Target: elongation factor 1-beta from Methanococcus maripaludis.

Target sequence: MATVIAKVKVMPTSPEVEKEALKETLKELVENNDAKCRGVSDEPLAFGLYTVFVMVEMEEKEGGMDPIEEAMNALENVESAEVVELSLV

Starting minibinder: SLEKFAAEFQDPNAARTFANILASPEISVRAKIRNFEFFKAVGPALLDALKNSSSPELRGLYPDVREIFDDFVVEMEREINQ

This is the structural model for those sequences.
């Protein structure tokens, strides 16, 4: 059974979204959806705008990352969440 | 408050990033509209800083950043009024 490692790029709805709270919410979401959160990082853009990256580990299965991506996109403080890297290990 | 961005108003990379965000097709129109008041607050302050800077690099960015910001405002006002 192969392990999937995915990198998710998450954009908050505004620079006013509290960065550390968003990161914790994303970690908990991943762990509540049959996956392991390998880490959550952020990158500043400019003037308080930032991006969050979430590293997700899960077993390969039908639907893959779709449920997690969908759940992230449904969060109030998330403008977008998109898998930007996907690999099997 | 814009005071927390004082260092960024002197940073040519921050100015380029700001312009790239406004012009980027990868940032959705909805996200740009949601943050329009924020961009309208930052843009003029950045433009004033670029225009009046003692740094030739920062002053050199002014024409392009101004054009991008002005186009962005026109575009967002059009989208909001649809």
């Amino acid at each position: 059974m192969a392990t999937v490692i995915a990198k998710v790029k998450v954009m908050p709805t505004s620079p006013e979204v509290e960065k550390e709270a968003l990161k914790e919410t994303l970690k908990e979401l991943v762990e509540n959806n049959d996956a392991k959160c390998r880490g959550v990082s952020d990158e500043p853009l400019a003037f308080g705008l930032y991006t969050v990256f979430v590293m997700v580990e899960m077993e390969e299965k039908e639907g893959g990352m779709d449920p997690i991506e969908e759940a992230m996109n449904a969060l109030e403080n998330v403008e977008s969440a998109e898998v930007v890297e996907l690999s099997l290990v | 408050s814009l005071e927390k961005f004082a260092a960024e108003f002197q940073d040519p990379n921050a100015a380029r990033t700001f312009a790239n965000i406004l012009a980027s097709p990868e940032i959705s129109v909805r996200a740009k509209i949601r943050n329009f008041e924020f961009f309208k607050a930052v843009g003029p302050a950045l433009l004033d800083a670029l225009k009046n800077s003692s740094s030739p690099e920062l002053r050199g960015l002014y024409p392009d950043v101004r054009e991008i910001f002005d186009d962005f405002v026109v575009e967002m006002e059009r989208e909001i009024n649809q």

All structures and effects on binding described here come from computation, not from measurement.

## Mutant 1

Q: What does I21->A + F38->M, in binder helices 2 and 3, do to the starting design?

A: The mutant is expected to be a far weaker binder and is dropped. Originally, I21 rests against target L45, and F38 against target P15, F47 and L49. The mutant cannot be placed reliably, so its contacts are unknown. Lost hydrophobic bulk is a plausible cause, at either position or both.

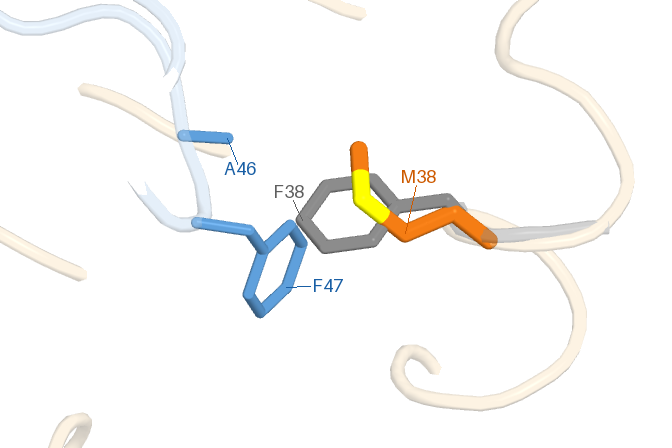
F38->M near target A46 and F47, with the old binder laid onto the new pose, the old side chain gray, the new one orange and target residues blue. Here and below, any dashes link polar atoms that lie close in one sampled model; only those that persist from model to model count as bonds in the text.

## Mutant 2

Q: How does the binder fare with P25->K + E37->D, in a loop and helix 3?

A: The modelled interface deteriorates slightly, so the starting design stays. Neither position holds a lasting target contact before or after, suggesting an indirect effect. Elsewhere, gains such as a salt bridge from binder K4 to target E16 come with losses around target T13 and E79.

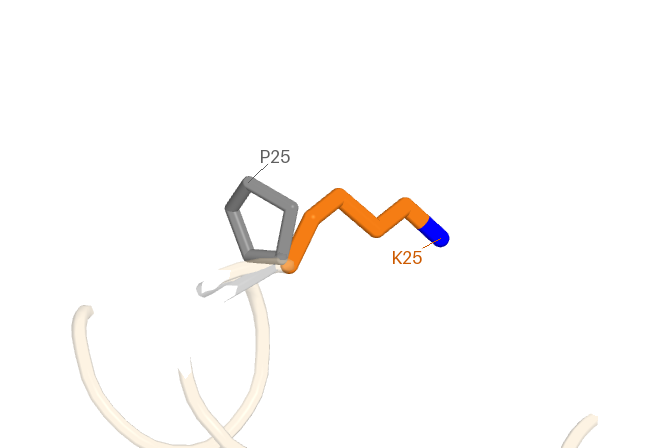
P25->K, with the old binder overlaid on the new pose and no target residue near enough to draw.

## Mutant 3

Q: What follows from T17->Q + A31->F, in binder helices 2 and 3?

A: A far stronger binder is expected, and this becomes the best design so far. Where A31 meets only target E79, F31 also reaches target M11, T13 and L49. Q17 only grazes target L45 and A46, against which T17 packed. The larger hydrophobic side chain at 31 probably fills space that alanine leaves empty, although the pairing prevents crediting either change alone.

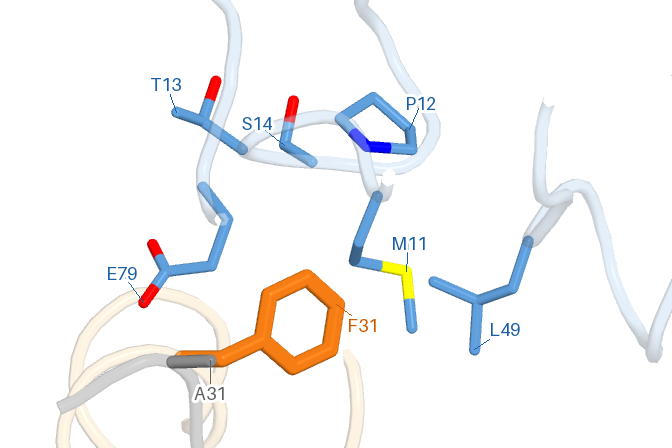
A31->F among target M11, P12, T13, S14, L49 and E79.

## Mutant 4

Q: With Q17 and F31 carried forward, what is the effect of R34->N + F39->I in binder helix 3?

A: The modelled interface deteriorates sharply, and neither change is kept. Beforehand, R34 lies against target T13 and forms a salt bridge with target E79, while F39 touches target L49. No trustworthy pose emerges afterwards. Asparagine lacks arginine's charge and reach, and isoleucine lacks the flat ring, so either could contribute.

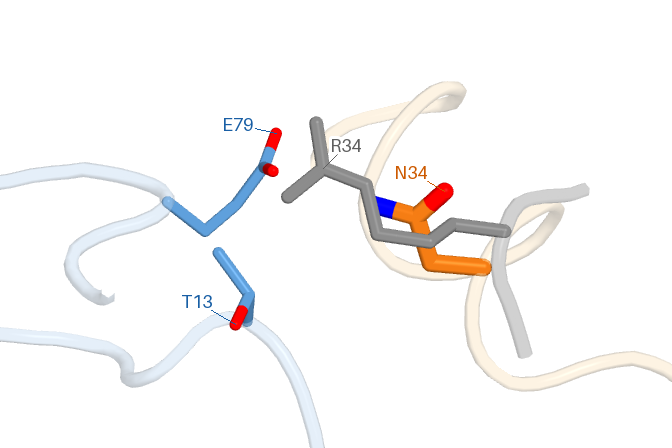
R34->N beside target T13 and E79.

## Mutant 5

Q: How does A14->K + V42->E, in binder helices 2 and 3, compare with the best design so far?

A: It is expected to be a much weaker binder and is set aside. A14 and V42 both sit against target F47, but the mutant's position on the target is uncertain. Burying charge beside that ring may be costly, particularly with glutamate, which has less hydrocarbon chain to offer than lysine.

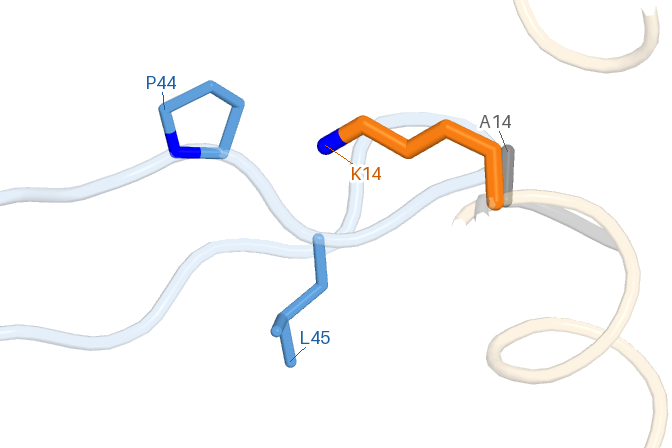
A14->K near target P44 and L45, with the old binder superimposed on the new pose.

## Mutant 6

Q: What happens when binder helix 3 takes R30->H + R34->Y?

A: The modelled interface deteriorates greatly, and the pair is discarded. Both arginines form salt bridges with target E79. In their place, H30 offers E79 a hydrogen bond, while Y34 leaves target T13 and E79 for S14. Binder F31 also loses target M11 and L49. Either the loss of charge pairing or the disturbed packing could be responsible.

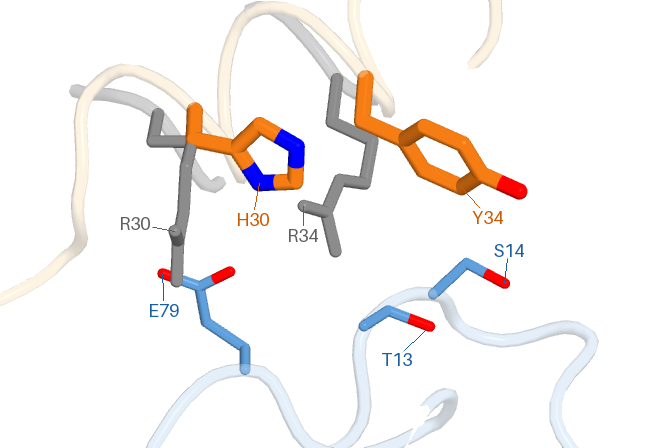
R30->H + R34->Y with target T13, S14 and E79.

## Mutant 7

Q: What comes of S28->R + N35->T, in a binder loop and helix 3?

A: This mutant is expected to be a far weaker binder, so it goes no further. S28 hydrogen-bonds to target E79, while N35 bonds to the backbone of target T13 and touches target S14. The new pose is too uncertain to read. Arginine may be too bulky, or threonine too short to reach the backbone.

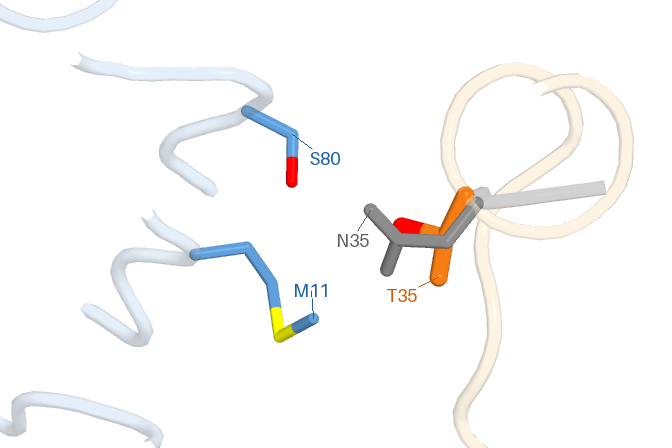
N35->T near target M11 and S80, with the old binder laid over the new pose.

## Mutant 8

Q: How does the binder respond to F5->Y + A14->K, in its opening loop and helix 2?

A: The modelled interface is about as good as before, and the best design so far stays. Y5 keeps the contacts with target F47 and G48. K14 still touches target F47, adds A46 and hydrogen-bonds to the L45 backbone, but binder R30 loses its bonds to target E79 and binder I21 loses target L49. Lysine's tolerance here points toward V42->E, or the combination, as the trouble in mutant 5.

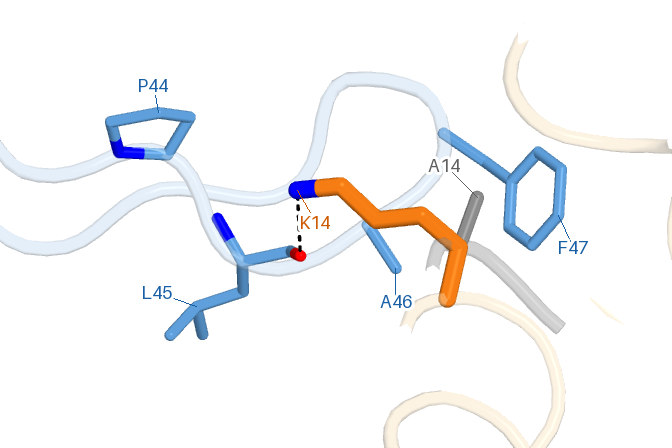
A14->K alongside target P44, L45, A46 and F47.

## Mutant 9

Q: What is the result of F5->H + I27->L, both in binder loops?

A: A weaker binder is expected, and the changes are left behind. H5 retains target F47 but loses G48. L27 settles against target M11, which I27 only brushes, and binder E26 gains a salt bridge with target K9. The smaller, more polar ring at 5 may cost more than these additions return.

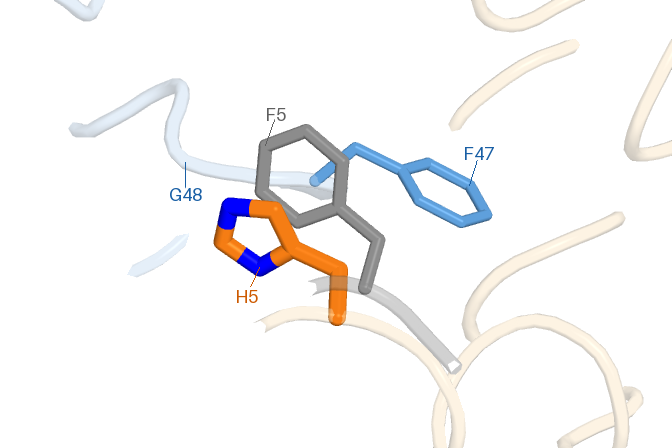
F5->H next to target F47 and G48.

## Mutant 10

Q: What does I21->A, in binder helix 2, do by itself?

A: The modelled interface deteriorates a little, so isoleucine stays. I21 covers target L45 and L49, whereas alanine scarcely reaches L49. New contacts, including binder I27 with target M11, may soften the loss. The mild result suggests that F38->M matters in mutant 1, though the parent designs differ.

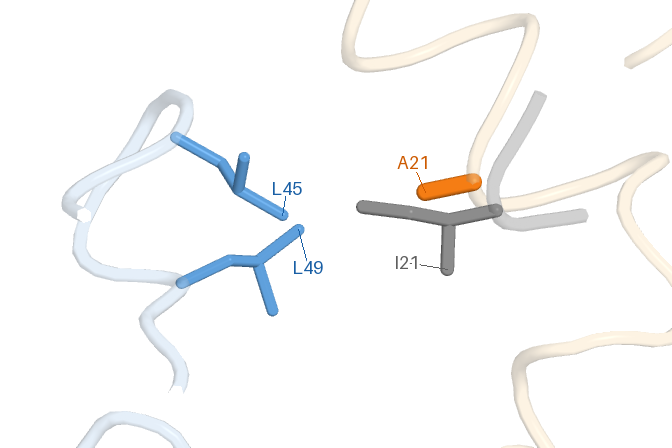
I21->A facing target L45 and L49.

## Mutant 11

Q: Where does Q17->S + F31->L, in helices 2 and 3, leave the binder?

A: It is expected to be about equally strong, and Q17 and F31 are retained. Like glutamine, S17 only skims target L45 and A46. L31 keeps target T13 and E79 but gives up M11 and L49, and other contacts lapse too. The contacts do not explain the even result, which suggests that position 31 need not be aromatic.

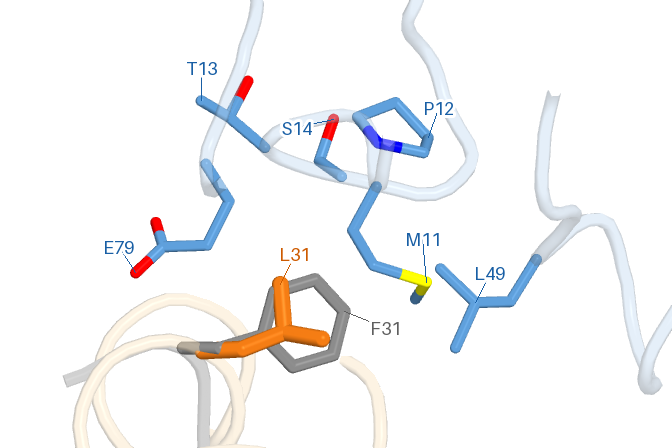
F31->L amid target M11, P12, T13, S14, L49 and E79.

## Mutant 12

Q: What is the effect of F5->Y + F38->Y, in the binder's opening loop and helix 3?

A: The modelled interface improves, making this the best design so far. Both rings keep their packing, Y5 on target F47 and G48, and Y38 on target P15, F47 and L49. Y5 now also hydrogen-bonds to the target backbone at F47, and Y38 at A46 and F47. The added hydroxyls probably satisfy backbone groups without sacrificing hydrophobic contact, although their separate contributions are unknown.

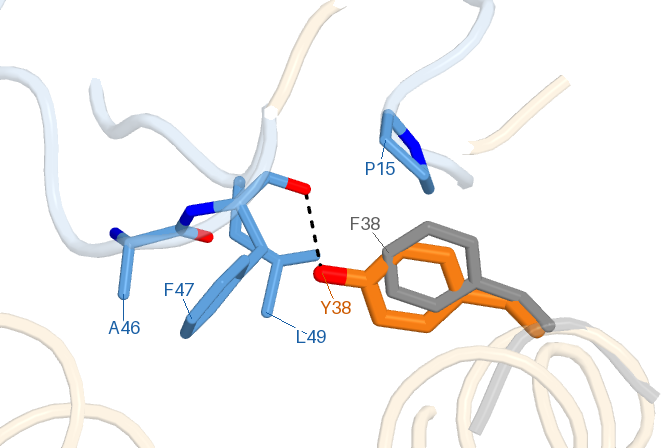
F38->Y with target P15, A46, F47 and L49.

## Mutant 13

Q: With both tyrosines carried forward, how does I21->L in binder helix 2 fare?

A: The mutant is expected to be a weaker binder and is not kept. Leucine holds target L45 but loses L49, and binder R30 loses its packing and backbone hydrogen bond with target E79. Since leucine matches isoleucine in size, and alanine costs little in an earlier design, shape seems to matter more here than bulk.

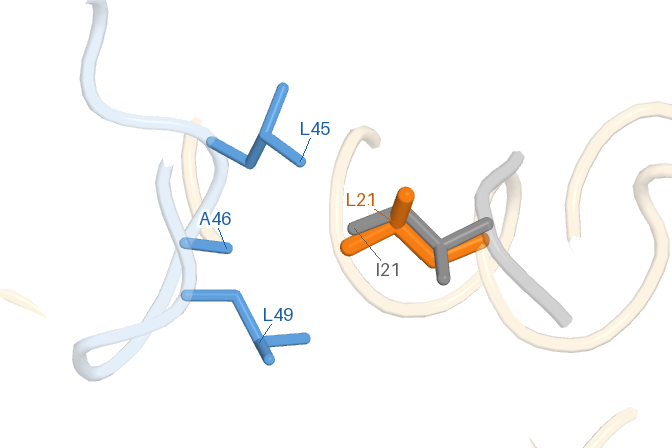
I21->L beside target L45, A46 and L49.

## Mutant 14

Q: What happens with F18->W + S28->H, in binder helix 2 and the following loop?

A: The modelled interface deteriorates, and both changes are dropped. W18 adds target A46 to the existing F47 contact, but H28 lacks serine's hydrogen bond to target E79. Binder Y38 and R30 also lose their bonds to the backbone of target A46 and E79, respectively. The larger side chains may be displacing their neighbours.

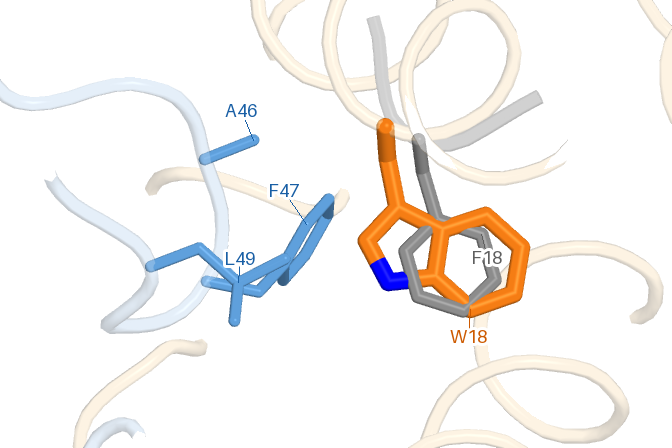
F18->W near target A46, F47 and L49.

## Mutant 15

Q: How does R30->H + F39->W in binder helix 3 turn out?

A: A much weaker binder is expected, leaving the best design so far in place. H30 keeps only a hydrogen bond with target E79, and W39 touches target L49 as F39 does. However, binder F31 loses L49, and binder Y38 loses its bond to target A46. Crowding by tryptophan is a possible explanation, which this pair alone cannot establish.

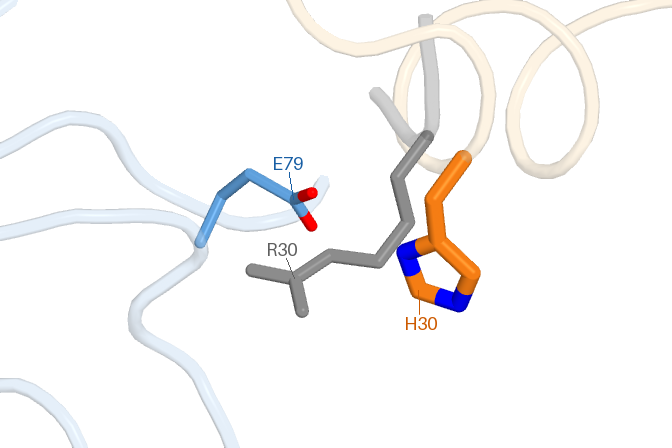
R30->H opposite target E79.

## Mutant 16

Q: What does A14->W do in binder helix 2?

A: The modelled interface deteriorates severely, so alanine remains. A14 touches only target F47, whereas W14 spreads over P44, L45, A46 and F47. Meanwhile, binder Y5 loses its hydrogen bond to target F47, and binder I21 loses target L45. Unlike flexible lysine, the rigid ring may wedge the surfaces apart despite touching more of the target.

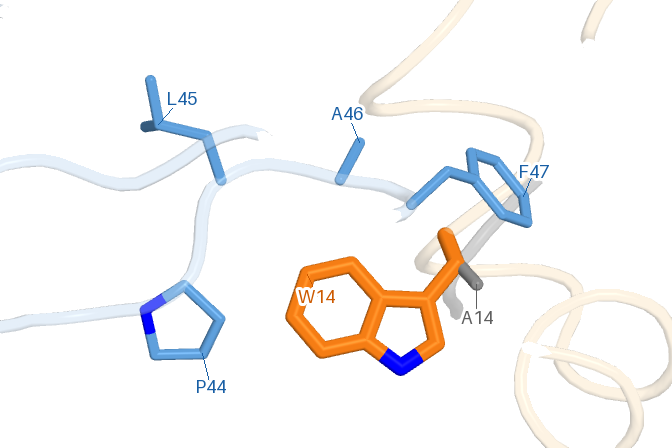
A14->W against target P44, L45, A46 and F47.

## Mutant 17

Q: What follows from F18->M + Y38->S, in binder helices 2 and 3?

A: The result is expected to be a far weaker binder and is discarded. M18 still meets target F47. S38 only brushes target P15, giving up tyrosine's packing on F47 and L49 along with its backbone hydrogen bonds. As in mutant 1, removal of the ring at 38 is a likely cause, though neither mutant isolates it.

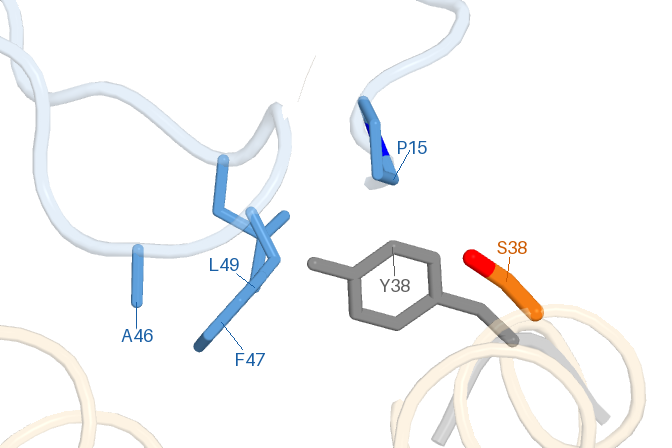
Y38->S with target P15, A46, F47 and L49.

## Mutant 18

Q: What does R30->H, in binder helix 3, do by itself?

A: The modelled interface improves slightly, and this becomes the best design so far. H30 packs against target E79 and hydrogen-bonds to it, without arginine's salt bridge. The contacts do not explain the small gain, but that bridge appears dispensable. The losses in mutants 6 and 15 therefore probably stem from R34->Y and F39->W, alone or in combination with H30.

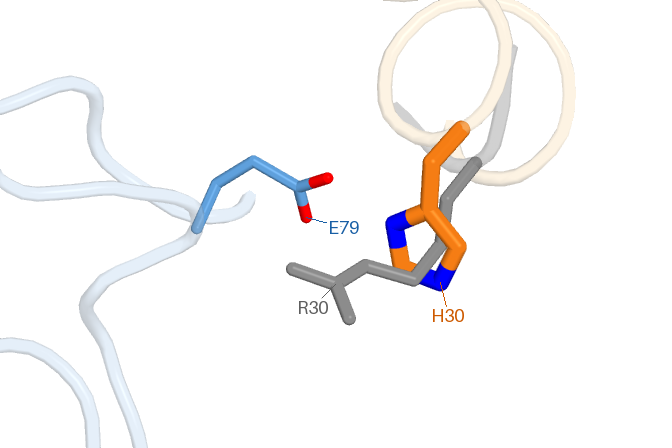
R30->H beside target E79.

## Mutant 19

Q: With H30 carried forward, how does R34->Q + Y38->H in binder helix 3 compare?

A: It is expected to be a much weaker binder, and neither change is adopted. Q34 loses the salt bridge to target E79 and hardly reaches target T13. H38 keeps target P15 and the F47 backbone bond, but loses the A46 bond and the packing on F47 and L49. Binder H30 also leaves E79, although binder S28 gains a hydrogen bond to it. Lost charge and lost hydrophobic surface may both contribute.

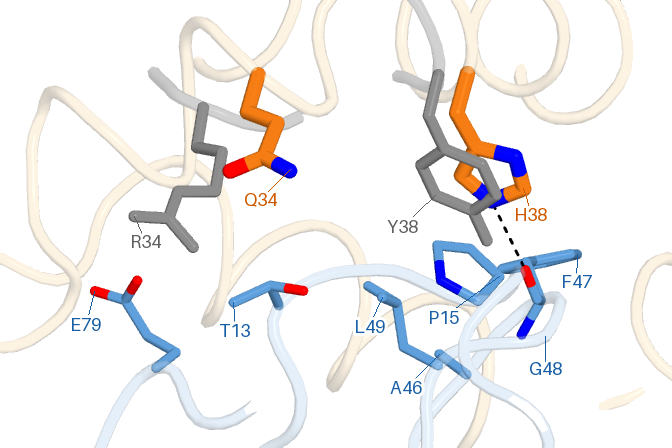
R34->Q + Y38->H among target T13, P15, A46, F47, G48, L49 and E79.

## What the predictions favor

The best design overall is mutant 18: SLEKYAAEFQDPNAARQFANILASPEISVHFKIRNFEYFKAVGPALLDALKNSSSPELRGLYPDVREIFDDFVVEMEREINQ

It carries F5->Y + T17->Q + R30->H + A31->F + F38->Y. Its interface is modelled with confidence, and it is expected to be a far stronger binder than the starting design.

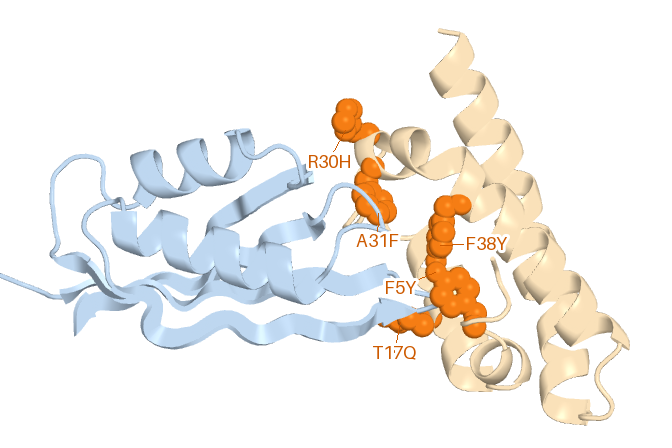
The whole final complex, with the target pale blue, the binder pale orange and side chains that differ from the start as orange spheres.

The predictions favor a largely hydrophobic cradle around target F47, built from binder Y5, F9, A14, F18, Y38, V42 and L46. Tyrosines at 5 and 38 together suit it best among the variants tried, combining ring packing with hydrogen bonds to the target backbone, which binder E8 also engages. Nearby, isoleucine is preferred at binder position 21 to span target L45 and L49, with binder F39 also against L49. A sizeable hydrophobic residue appears useful at 31, where phenylalanine reaches furthest but leucine, paired with S17, does about as well.

On the polar side, the predictions favor keeping binder R34 for its salt bridge to target E79, and binder N35 for its bond to the target T13 backbone, although both are changed only in pairs. At binder position 30, a hydrogen-bonding histidine is enough.

The predictions disfavor tryptophan at binder position 14 and leucine or, mildly, alanine at 21. Paired changes also caution against tryptophan at 18 or 39, glutamate at 42, histidine at 5 and smaller side chains at 38. Added bulk seems to help where it fills open space and leaves the neighbouring contacts intact.